Mutations in a helical minibinder against a Saccharicrinis aurantiacus response regulator

The starting design was a 65-residue minibinder that laid two helices against a response regulator from Saccharicrinis aurantiacus.

Starting design: SKELRRALRRAQREIWQEFLKEVKEILKKKNKTEEDKEEVVKKNKKLDDKISKADKEYEEIEKNQ

Target, possibly one domain of the protein: MNNSIGILYVDDEPINLQLFKINLGNKYNIFTANSGSNALEVLAQFKKQINVIVSDFRMPKMNGIELINTAKLKYPSINCYMLTGFDTNKEIDEAIDKGTLNKCFRKPFNMVEIDYEMKAIGGSV

Predicted structure:
């Protein structure tokens, strides 16, 4: 637990926050936020513990791409992922091409794929 | 093909909505048991396996075109 990767999951739907915690909380140190602005507050408070942002795309006021762009400006080495189940979209594709996003995961999320990405972030371990 | 991709995404959306219906009562509980949490994880894995199989089948169809 103490050597676990810290993941900030951002989604404006409470049910999705609970799903993420239930599925991944035994393996990873999970932080949650219910908006882009709340995510930036959580990130500022726990920056030494949070290694990864995983964000839903469609959120009111600040979408997931806007959040990730803002976070990358302040924390350039943070690893960023999108979690969306329904739509590909040009903004997401462009962010992957630029390297702003490492990857887009789908809903329901694939634990093997997520575990693979988190191990790559934790270094060679 | 564009129409096959759209149909696949529509199916994925329907699968996700059905999953939410199946787990909604568990997710609303204030005091979830470990069995409740294990059921959610199991249902997520079952749907993930189903979508992964469909994605592989889609990739084979595109490869043959």
């Amino acid at each position: 637990m103490n050597n676990s990767i810290g993941i900030l999951y951002v989604d404006d739907e409470p049910i999705n926050l609970q799903l993420f915690k239930i599925n991944l909380g035994n393996k990873y140190n999970i932080f949650t936020a219910n908006s882009g602005s709340n995510a930036l507050e959580v990130l500022a408070q726990f920056k030494k513990q949070i290694n990864v942002i995983v964000s839903d795309f469609r959120m009111p006021k600040m979408n997931g791409i806007e959040l990730i762009n803002t976070a990358k400006l302040k924390y350039p080495s943070i690893n960023c992922y999108m979690l969306t189940g329904f739509d590909t979209n040009k903004e997401i594709d462009e962010a992957i091409d630029k390297g702003t996003l490492n990857k887009c995961f789908r809903k329901p999320f694939n634990m093997v794929e997520i575990d693979y990405e988190m191990k790559a972030i934790g270094g060679s371990v | 093909s564009k129409e096959l991709r759209r149909a696949l995404r529509r199916a994925q959306r329907e699968i996700w909505q059905e999953f939410l219906k199946e787990v909604k009562e568990i997710l609303k509980k204030k005091n979830k048991t470990e069995e409740d949490k294990e059921e959610v994880v199991k249902k997520n894995k079952k749907l993930d396996d189903k979508i992964s199989k469909a994605d592989k089948e889609y990739e084979e169809i595109e490869k043959n075109q």

The binder's first helix met target Ile15, Gln18 and Leu19 and the loop residues Phe86, Lys107 and Pro108. Its connecting loop reached target Gln18 and Ile22, and its second helix ran from target Ile22 and Asn23 to the stretch between Arg106 and Asn110. All structures and effects on binding were computed, not measured. Each variant was made from and compared with the current lead, initially the starting design.

The mutation p.Arg13Ile replaced a first-helix arginine that rested on target Phe86. The modeled complex suggested essentially unchanged binding, and the lead was kept. Ile13 also lay against target Phe86, so nonpolar contact from either side chain apparently sufficed.

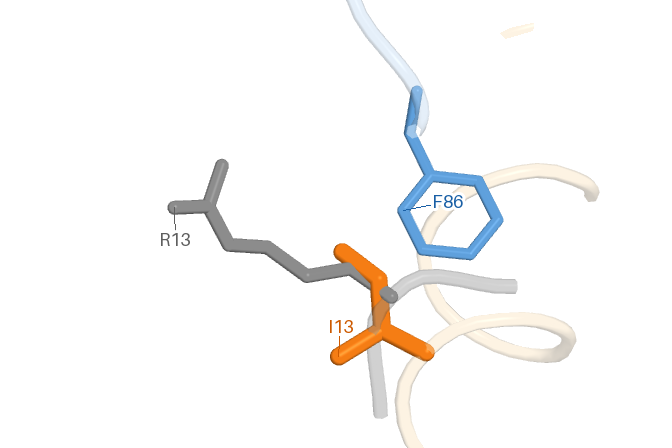
Binder p.Arg13Ile beside target Phe86, with the old side chain in gray, the new one in orange and target residues in blue. Dashes in these pictures mark polar contacts in a single prediction; the text goes by what most predictions agree on, which may be fewer bonds.

In the same helix, p.Phe19Asn removed a ring that covered target Leu19. With this mutation, binding was predicted to weaken. The variant could not be placed reliably on the target, probably because a small polar amide is a poor partner for leucine.

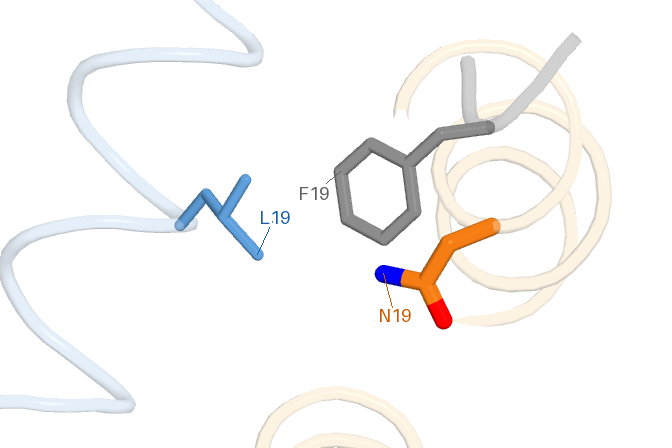
Binder p.Phe19Asn with target Leu19.

The next variant combined p.Leu20Val, p.Val40Met and p.Asp48Asn. Leu20 had grazed target Ile15 and Leu19, Val40 had contacted target Ile22, and Asp48 had formed a salt bridge with target Arg106 while touching Asn110. The set appeared, in prediction, to hurt binding. No dependable pose emerged, and altered packing could not be separated from the loss of charge.

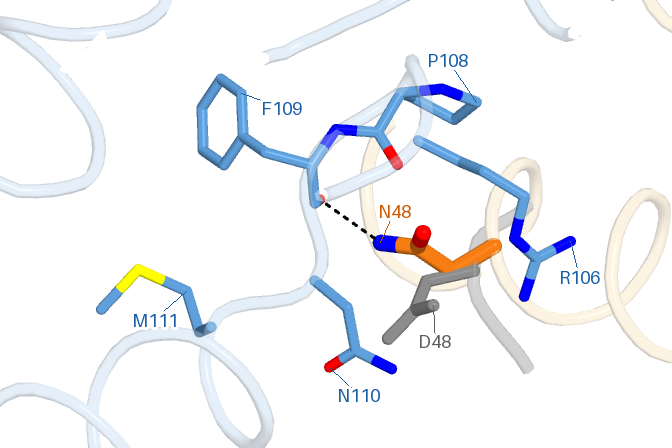
Binder p.Asp48Asn with target Arg106, Pro108, Phe109, Asn110 and Met111.

On its own, p.Val40Tyr enlarged the second-helix valine facing target Ile22. Modeling suggested much looser binding, with no settled arrangement of the complex. The space beside target Ile22 was probably too tight for an aromatic ring.

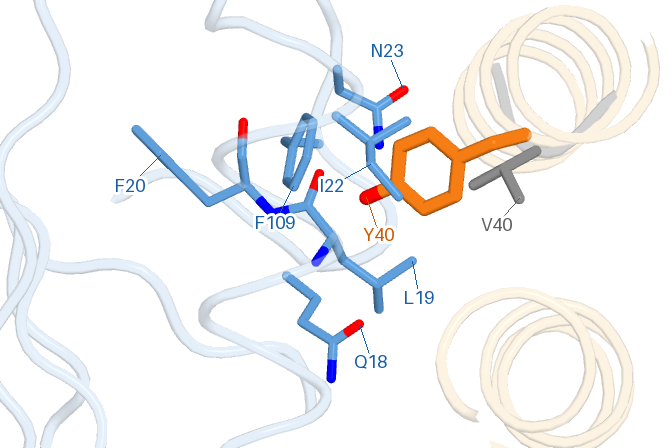
Binder p.Val40Tyr, overlaid on the lead's pose, with target Gln18, Leu19, Phe20, Ile22, Asn23 and Phe109.

The mutations p.Lys37Trp, p.Asn44Leu and p.Leu47Asn all fell in the second helix. Lys37 had touched target Ile22 and Leu47 target Pro108, while Asn44 had met target Asn23 and hydrogen-bonded to the Phe109 backbone. With all three introduced, binding was expected to weaken greatly. The pose was uncertain. Added bulk, a side chain unable to hydrogen-bond, or polarity beside the proline could each have contributed.

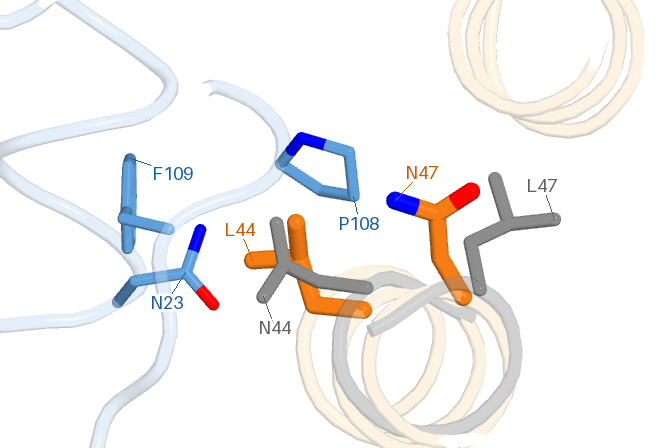
Binder p.Asn44Leu and p.Leu47Asn, overlaid on the lead's pose, with target Asn23, Pro108 and Phe109.

Another variant carried p.Arg13Val, p.Trp16Ile and p.Leu47Asp. Arg13 had rested on target Phe86, Trp16 had spanned target Leu19, Phe86, Lys107 and Pro108, and Leu47 had adjoined that same proline. Predicted binding suffered badly, and no reliable placement was found. Because position 13 had tolerated isoleucine, the lost indole and the new charge near the proline were the likelier causes.

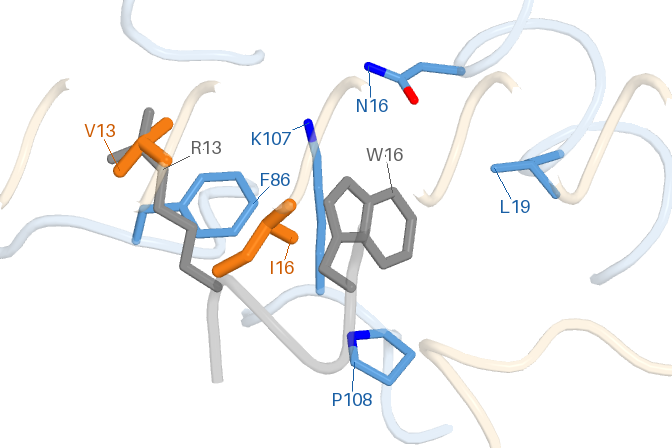
Binder p.Trp16Ile and p.Arg13Val, overlaid on the lead's pose, with target Asn16, Leu19, Phe86, Lys107 and Pro108.

Together, p.Val40Leu, p.Val41Pro and p.Asp55His changed two valines lying on target Ile22, the second also on Asn23, and an aspartate paired with target Arg106. The model indicated far looser binding and left the pose unresolved. Proline interrupts helical hydrogen bonding and was a plausible cause, although it was not tested alone.

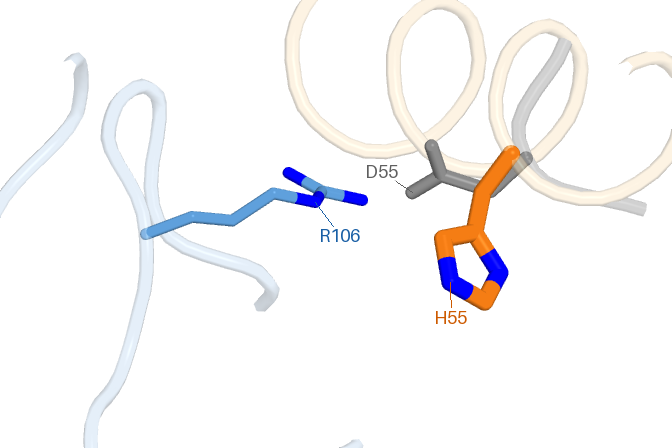
Binder p.Asp55His, overlaid on the lead's pose, with target Arg106.

The pair p.Asn44Asp and p.Ser52Leu altered residues that hydrogen-bonded to the target's Phe109 backbone and Arg106, respectively. With both present, binding was predicted to decline, again without a trustworthy pose. Aspartate ordinarily cannot donate a side-chain hydrogen bond and leucine can form none, so either change may have left a target group unpartnered.

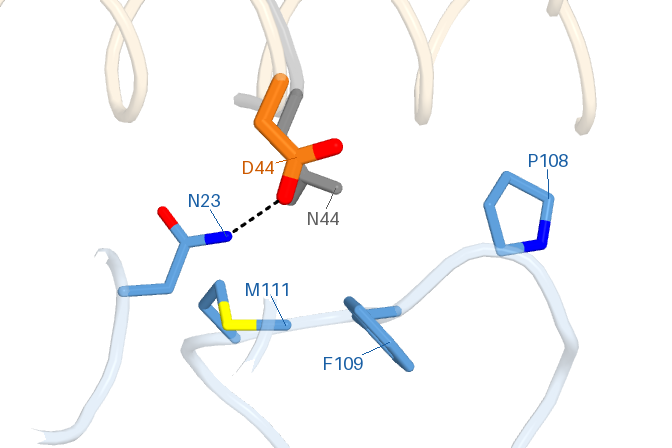
Binder p.Asn44Asp with target Asn23, Pro108, Phe109 and Met111.

The mutations p.Arg9Phe and p.Ile51Met replaced a first-helix arginine that skimmed target Phe86 and a second-helix isoleucine against target Arg106 and Pro108. The pair appeared to help predicted binding and became the current lead. Phe9 settled on target Phe86 as Arg13 and Trp16 left it, and Met51 retained the proline contact. Ring-to-ring packing or methionine's flexibility might have supplied the gain.

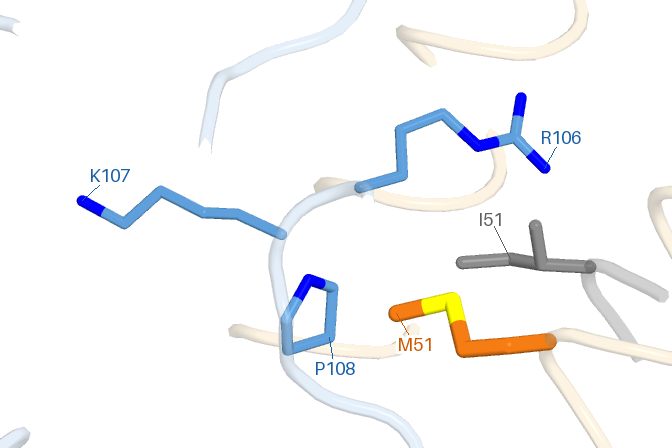
Binder p.Ile51Met with target Arg106, Lys107 and Pro108.

Next, p.Leu47Tyr changed a leucine that by now only brushed target Pro108. The modeled complex suggested tighter binding, and the mutation was carried forward. Tyr47 itself made similarly marginal contact, while Trp16 moved off target Leu19 and back onto Phe86 and Lys107. Aromatic rings often suit proline, but these contacts did not clearly explain the gain.

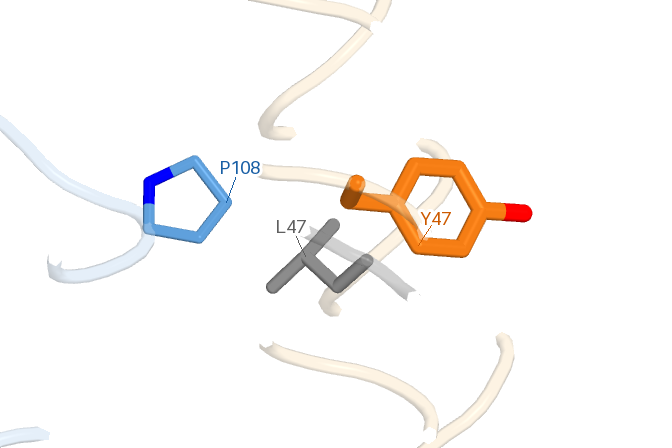
Binder p.Leu47Tyr with target Pro108.

A further variant combined p.Asn44Tyr, p.Asp48Asn and p.Asp55Arg. Asn44 had engaged target Asn23 and the Phe109 backbone, Asp48 had met target Arg106 and Asn110, and Asp55 lay at the fringe of that arginine. With these mutations, binding was predicted to improve, and all three entered the lead. Tyr44 kept both partners and added packing on target Phe109, whose backbone also gained a hydrogen bond from Asn48. Arg55 lay against target Arg106 despite their like charges. In the first helix, Arg5 paired with target Asp87 and Leu8 reached Phe86. Closer engagement of the Phe109 loop plausibly helped, but no mutation could be credited alone, and p.Asp48Asn had earlier belonged to an unfavorable set.

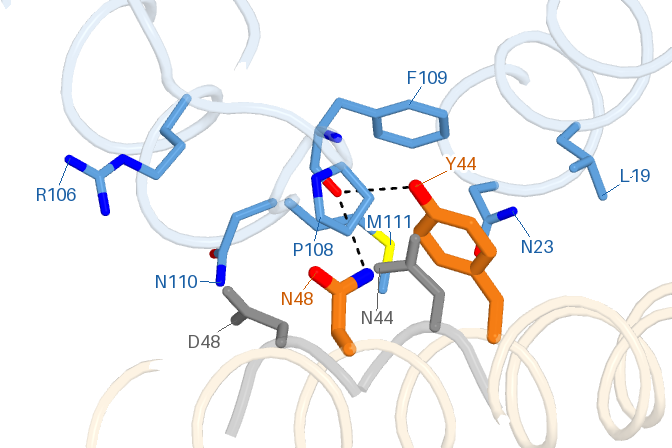
Binder p.Asn44Tyr and p.Asp48Asn with target Leu19, Asn23, Arg106, Pro108, Phe109, Asn110 and Met111.

In the second helix, p.Met51Trp and p.Tyr58Val replaced residues resting on target Pro108 and Phe86, respectively. Predicted binding fell steeply, and the lead stood. Trp51 reached both of those target residues and hydrogen-bonded to the Lys107 backbone, whereas Val58 made no lasting contact. The added contacts apparently did not offset the lost tyrosine, or the indole itself fitted poorly.

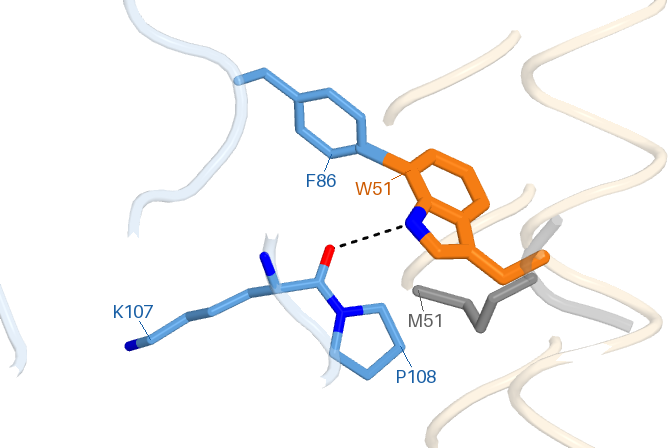
Binder p.Met51Trp with target Phe86, Lys107 and Pro108.

The set p.Phe19Tyr, p.Glu34Leu and p.Tyr58His changed the rings on target Leu19 and Phe86, plus a glutamate away from the interface. Modeling pointed to much looser binding. Tyr19 stayed on target Leu19 and hydrogen-bonded to Asn23, but neither Leu34 nor His58 engaged the target. The pose shifted, drawing Leu8 off target Phe86 and both Trp16 and Leu20 off target Ile15. Loss of Tyr58 was again suspect, though the new hydroxyl may also have displaced the helix.

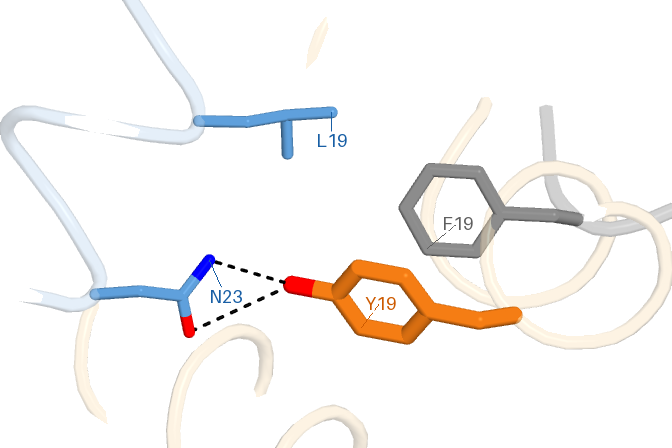
Binder p.Phe19Tyr with target Leu19 and Asn23.

The mutations p.Lys2Arg and p.Gln17Arg affected first-helix residues without steady target contact, and accompanied p.Tyr44Gln at the position facing target Asn23 and Phe109. With these in place, binding was expected to stay about the same, and they were not adopted. Both arginines remained uninvolved. Gln44 preserved the packing and hydrogen-bonded to target Asn23 instead of the Phe109 backbone, suggesting that a ring was not essential here.

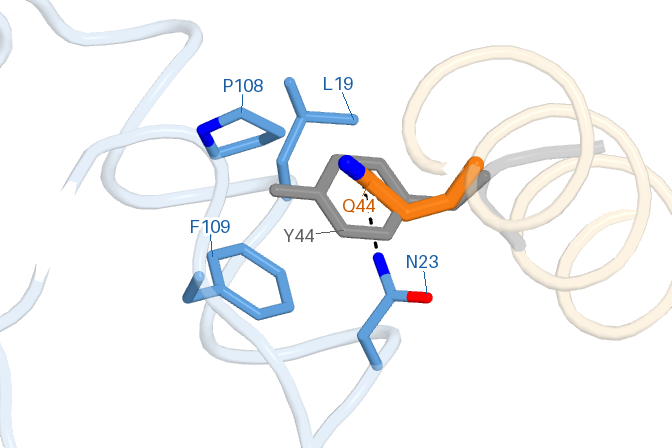
Binder p.Tyr44Gln with target Leu19, Asn23, Pro108 and Phe109.

The pair p.Lys32Ser and p.Val40Ile changed two neighbors of target Ile22, including the loop lysine that hydrogen-bonded to target Gln18. It appeared to impair predicted binding and was set aside. Ser32 lost both contacts, and although Ile40 stayed on target Ile22, Val41 came away. Serine was probably too short, and the extra bulk at position 40 may have added to the cost.

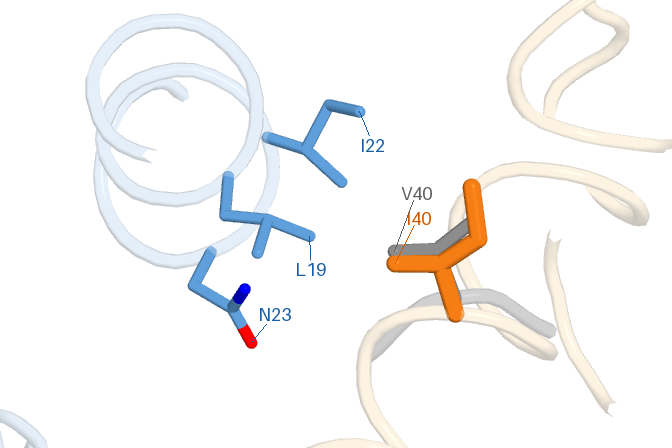
Binder p.Val40Ile with target Leu19, Ile22 and Asn23.

Both p.Tyr47Phe and p.Met51Ile altered side chains lying on target Pro108. The modeled complex suggested little change in binding, so the lead was retained. Phe47 and Ile51 each kept that contact, implying that nonpolar coverage of the proline mattered more than the hydroxyl or the sulfur.

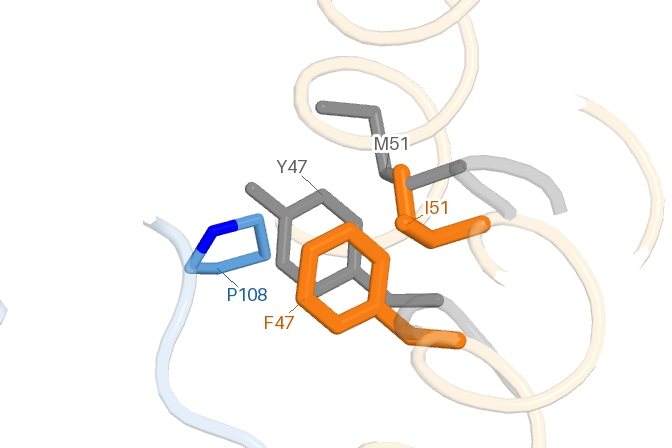
Binder p.Tyr47Phe and p.Met51Ile with target Pro108.

Another combination comprised p.Gln12Glu, p.Lys37Leu and p.Tyr44Gln. Gln12 had no stable partner, Lys37 touched target Ile22, and Tyr44 engaged target Asn23 and Phe109. With all three, binding was predicted to weaken, and the variant was dropped. Glu12 gained target Phe86 and a salt bridge to Arg106, while Leu37 and Gln44 kept their predecessors' packing. However, Gln44 formed no hydrogen bond, and the first helix lost its Leu8 contact with target Phe86 and its hold on target Ile15. Those losses may have outweighed the new ion pair.

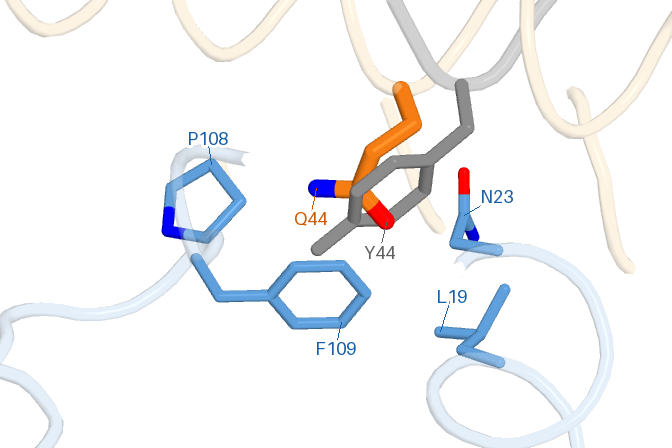
Binder p.Tyr44Gln with target Leu19, Asn23, Pro108 and Phe109.

The mutations p.Leu8Ile and p.Leu27Asn replaced first-helix leucines, one on target Phe86 and the other on target Gln18 and Leu19. Predicted binding deteriorated sharply, and no credible pose remained. Placing an amide beside target Leu19 echoed p.Phe19Asn and was the likelier cause, although isoleucine's branching could also have disturbed the helix.

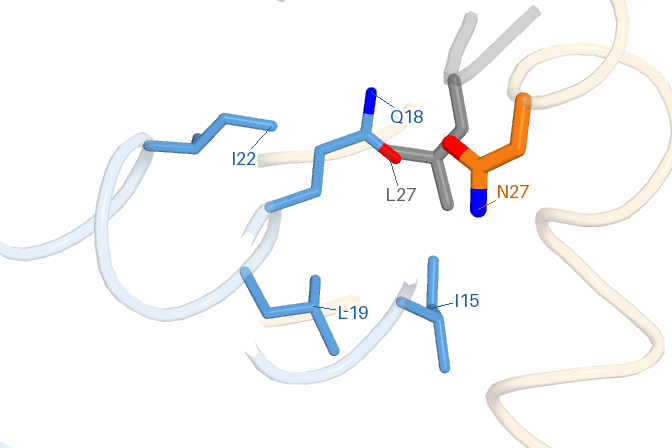
Binder p.Leu27Asn with target Ile15, Gln18, Leu19 and Ile22.

The best design overall therefore carried p.Arg9Phe, p.Asn44Tyr, p.Leu47Tyr, p.Asp48Asn, p.Ile51Met and p.Asp55Arg. It had a well-defined modeled interface and was predicted to bind far better than the starting design, although Phe9 was no longer among its main contacts.

Final design: SKELRRALFRAQREIWQEFLKEVKEILKKKNKTEEDKEEVVKKYKKYNDKMSKARKEYEEIEKNQ

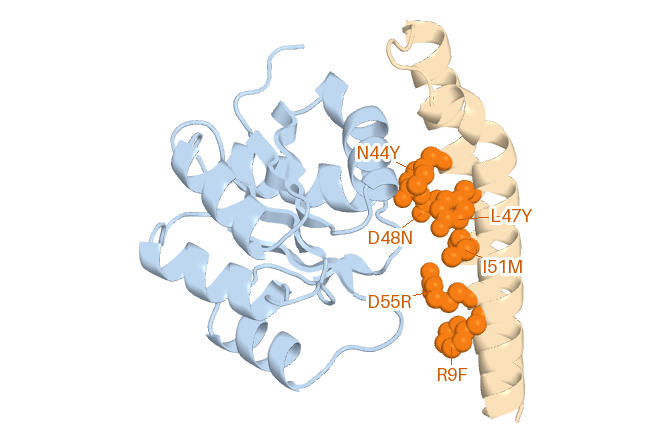
The whole final complex, with the target in pale blue, the binder in pale orange and side chains that differ from the start as orange spheres.

Overall, the predictions favored nonpolar coverage of target Ile15 and Leu19, supplied by binder Trp16, Phe19, Leu20 and Leu27. Around target Ile22 they favored compact valines at binder positions 40 and 41, with the long Lys32 reaching on to target Gln18. Target Pro108 was best served by an aromatic ring at position 47 and methionine or isoleucine at 51, and target Phe86 by Leu8 and Tyr58. Near target Asn23 and the Phe109 backbone, neutral hydrogen-bonding side chains were preferred: tyrosine or glutamine at 44 and, in that setting, asparagine at 48. Salt bridges from binder Arg5 to target Asp87 and from binder Glu59 to target Arg106 completed the interface, but an added ion pair did not guarantee a gain.

The clearest things to avoid were asparagine at binder position 19 and a bulky ring at 40. On evidence from combined mutations only, the predictions also disfavored small polar residues at 27, 32 or 47, proline within the second helix, leucine or aspartate at 44, tryptophan at 51, and the loss of Trp16 or Tyr58.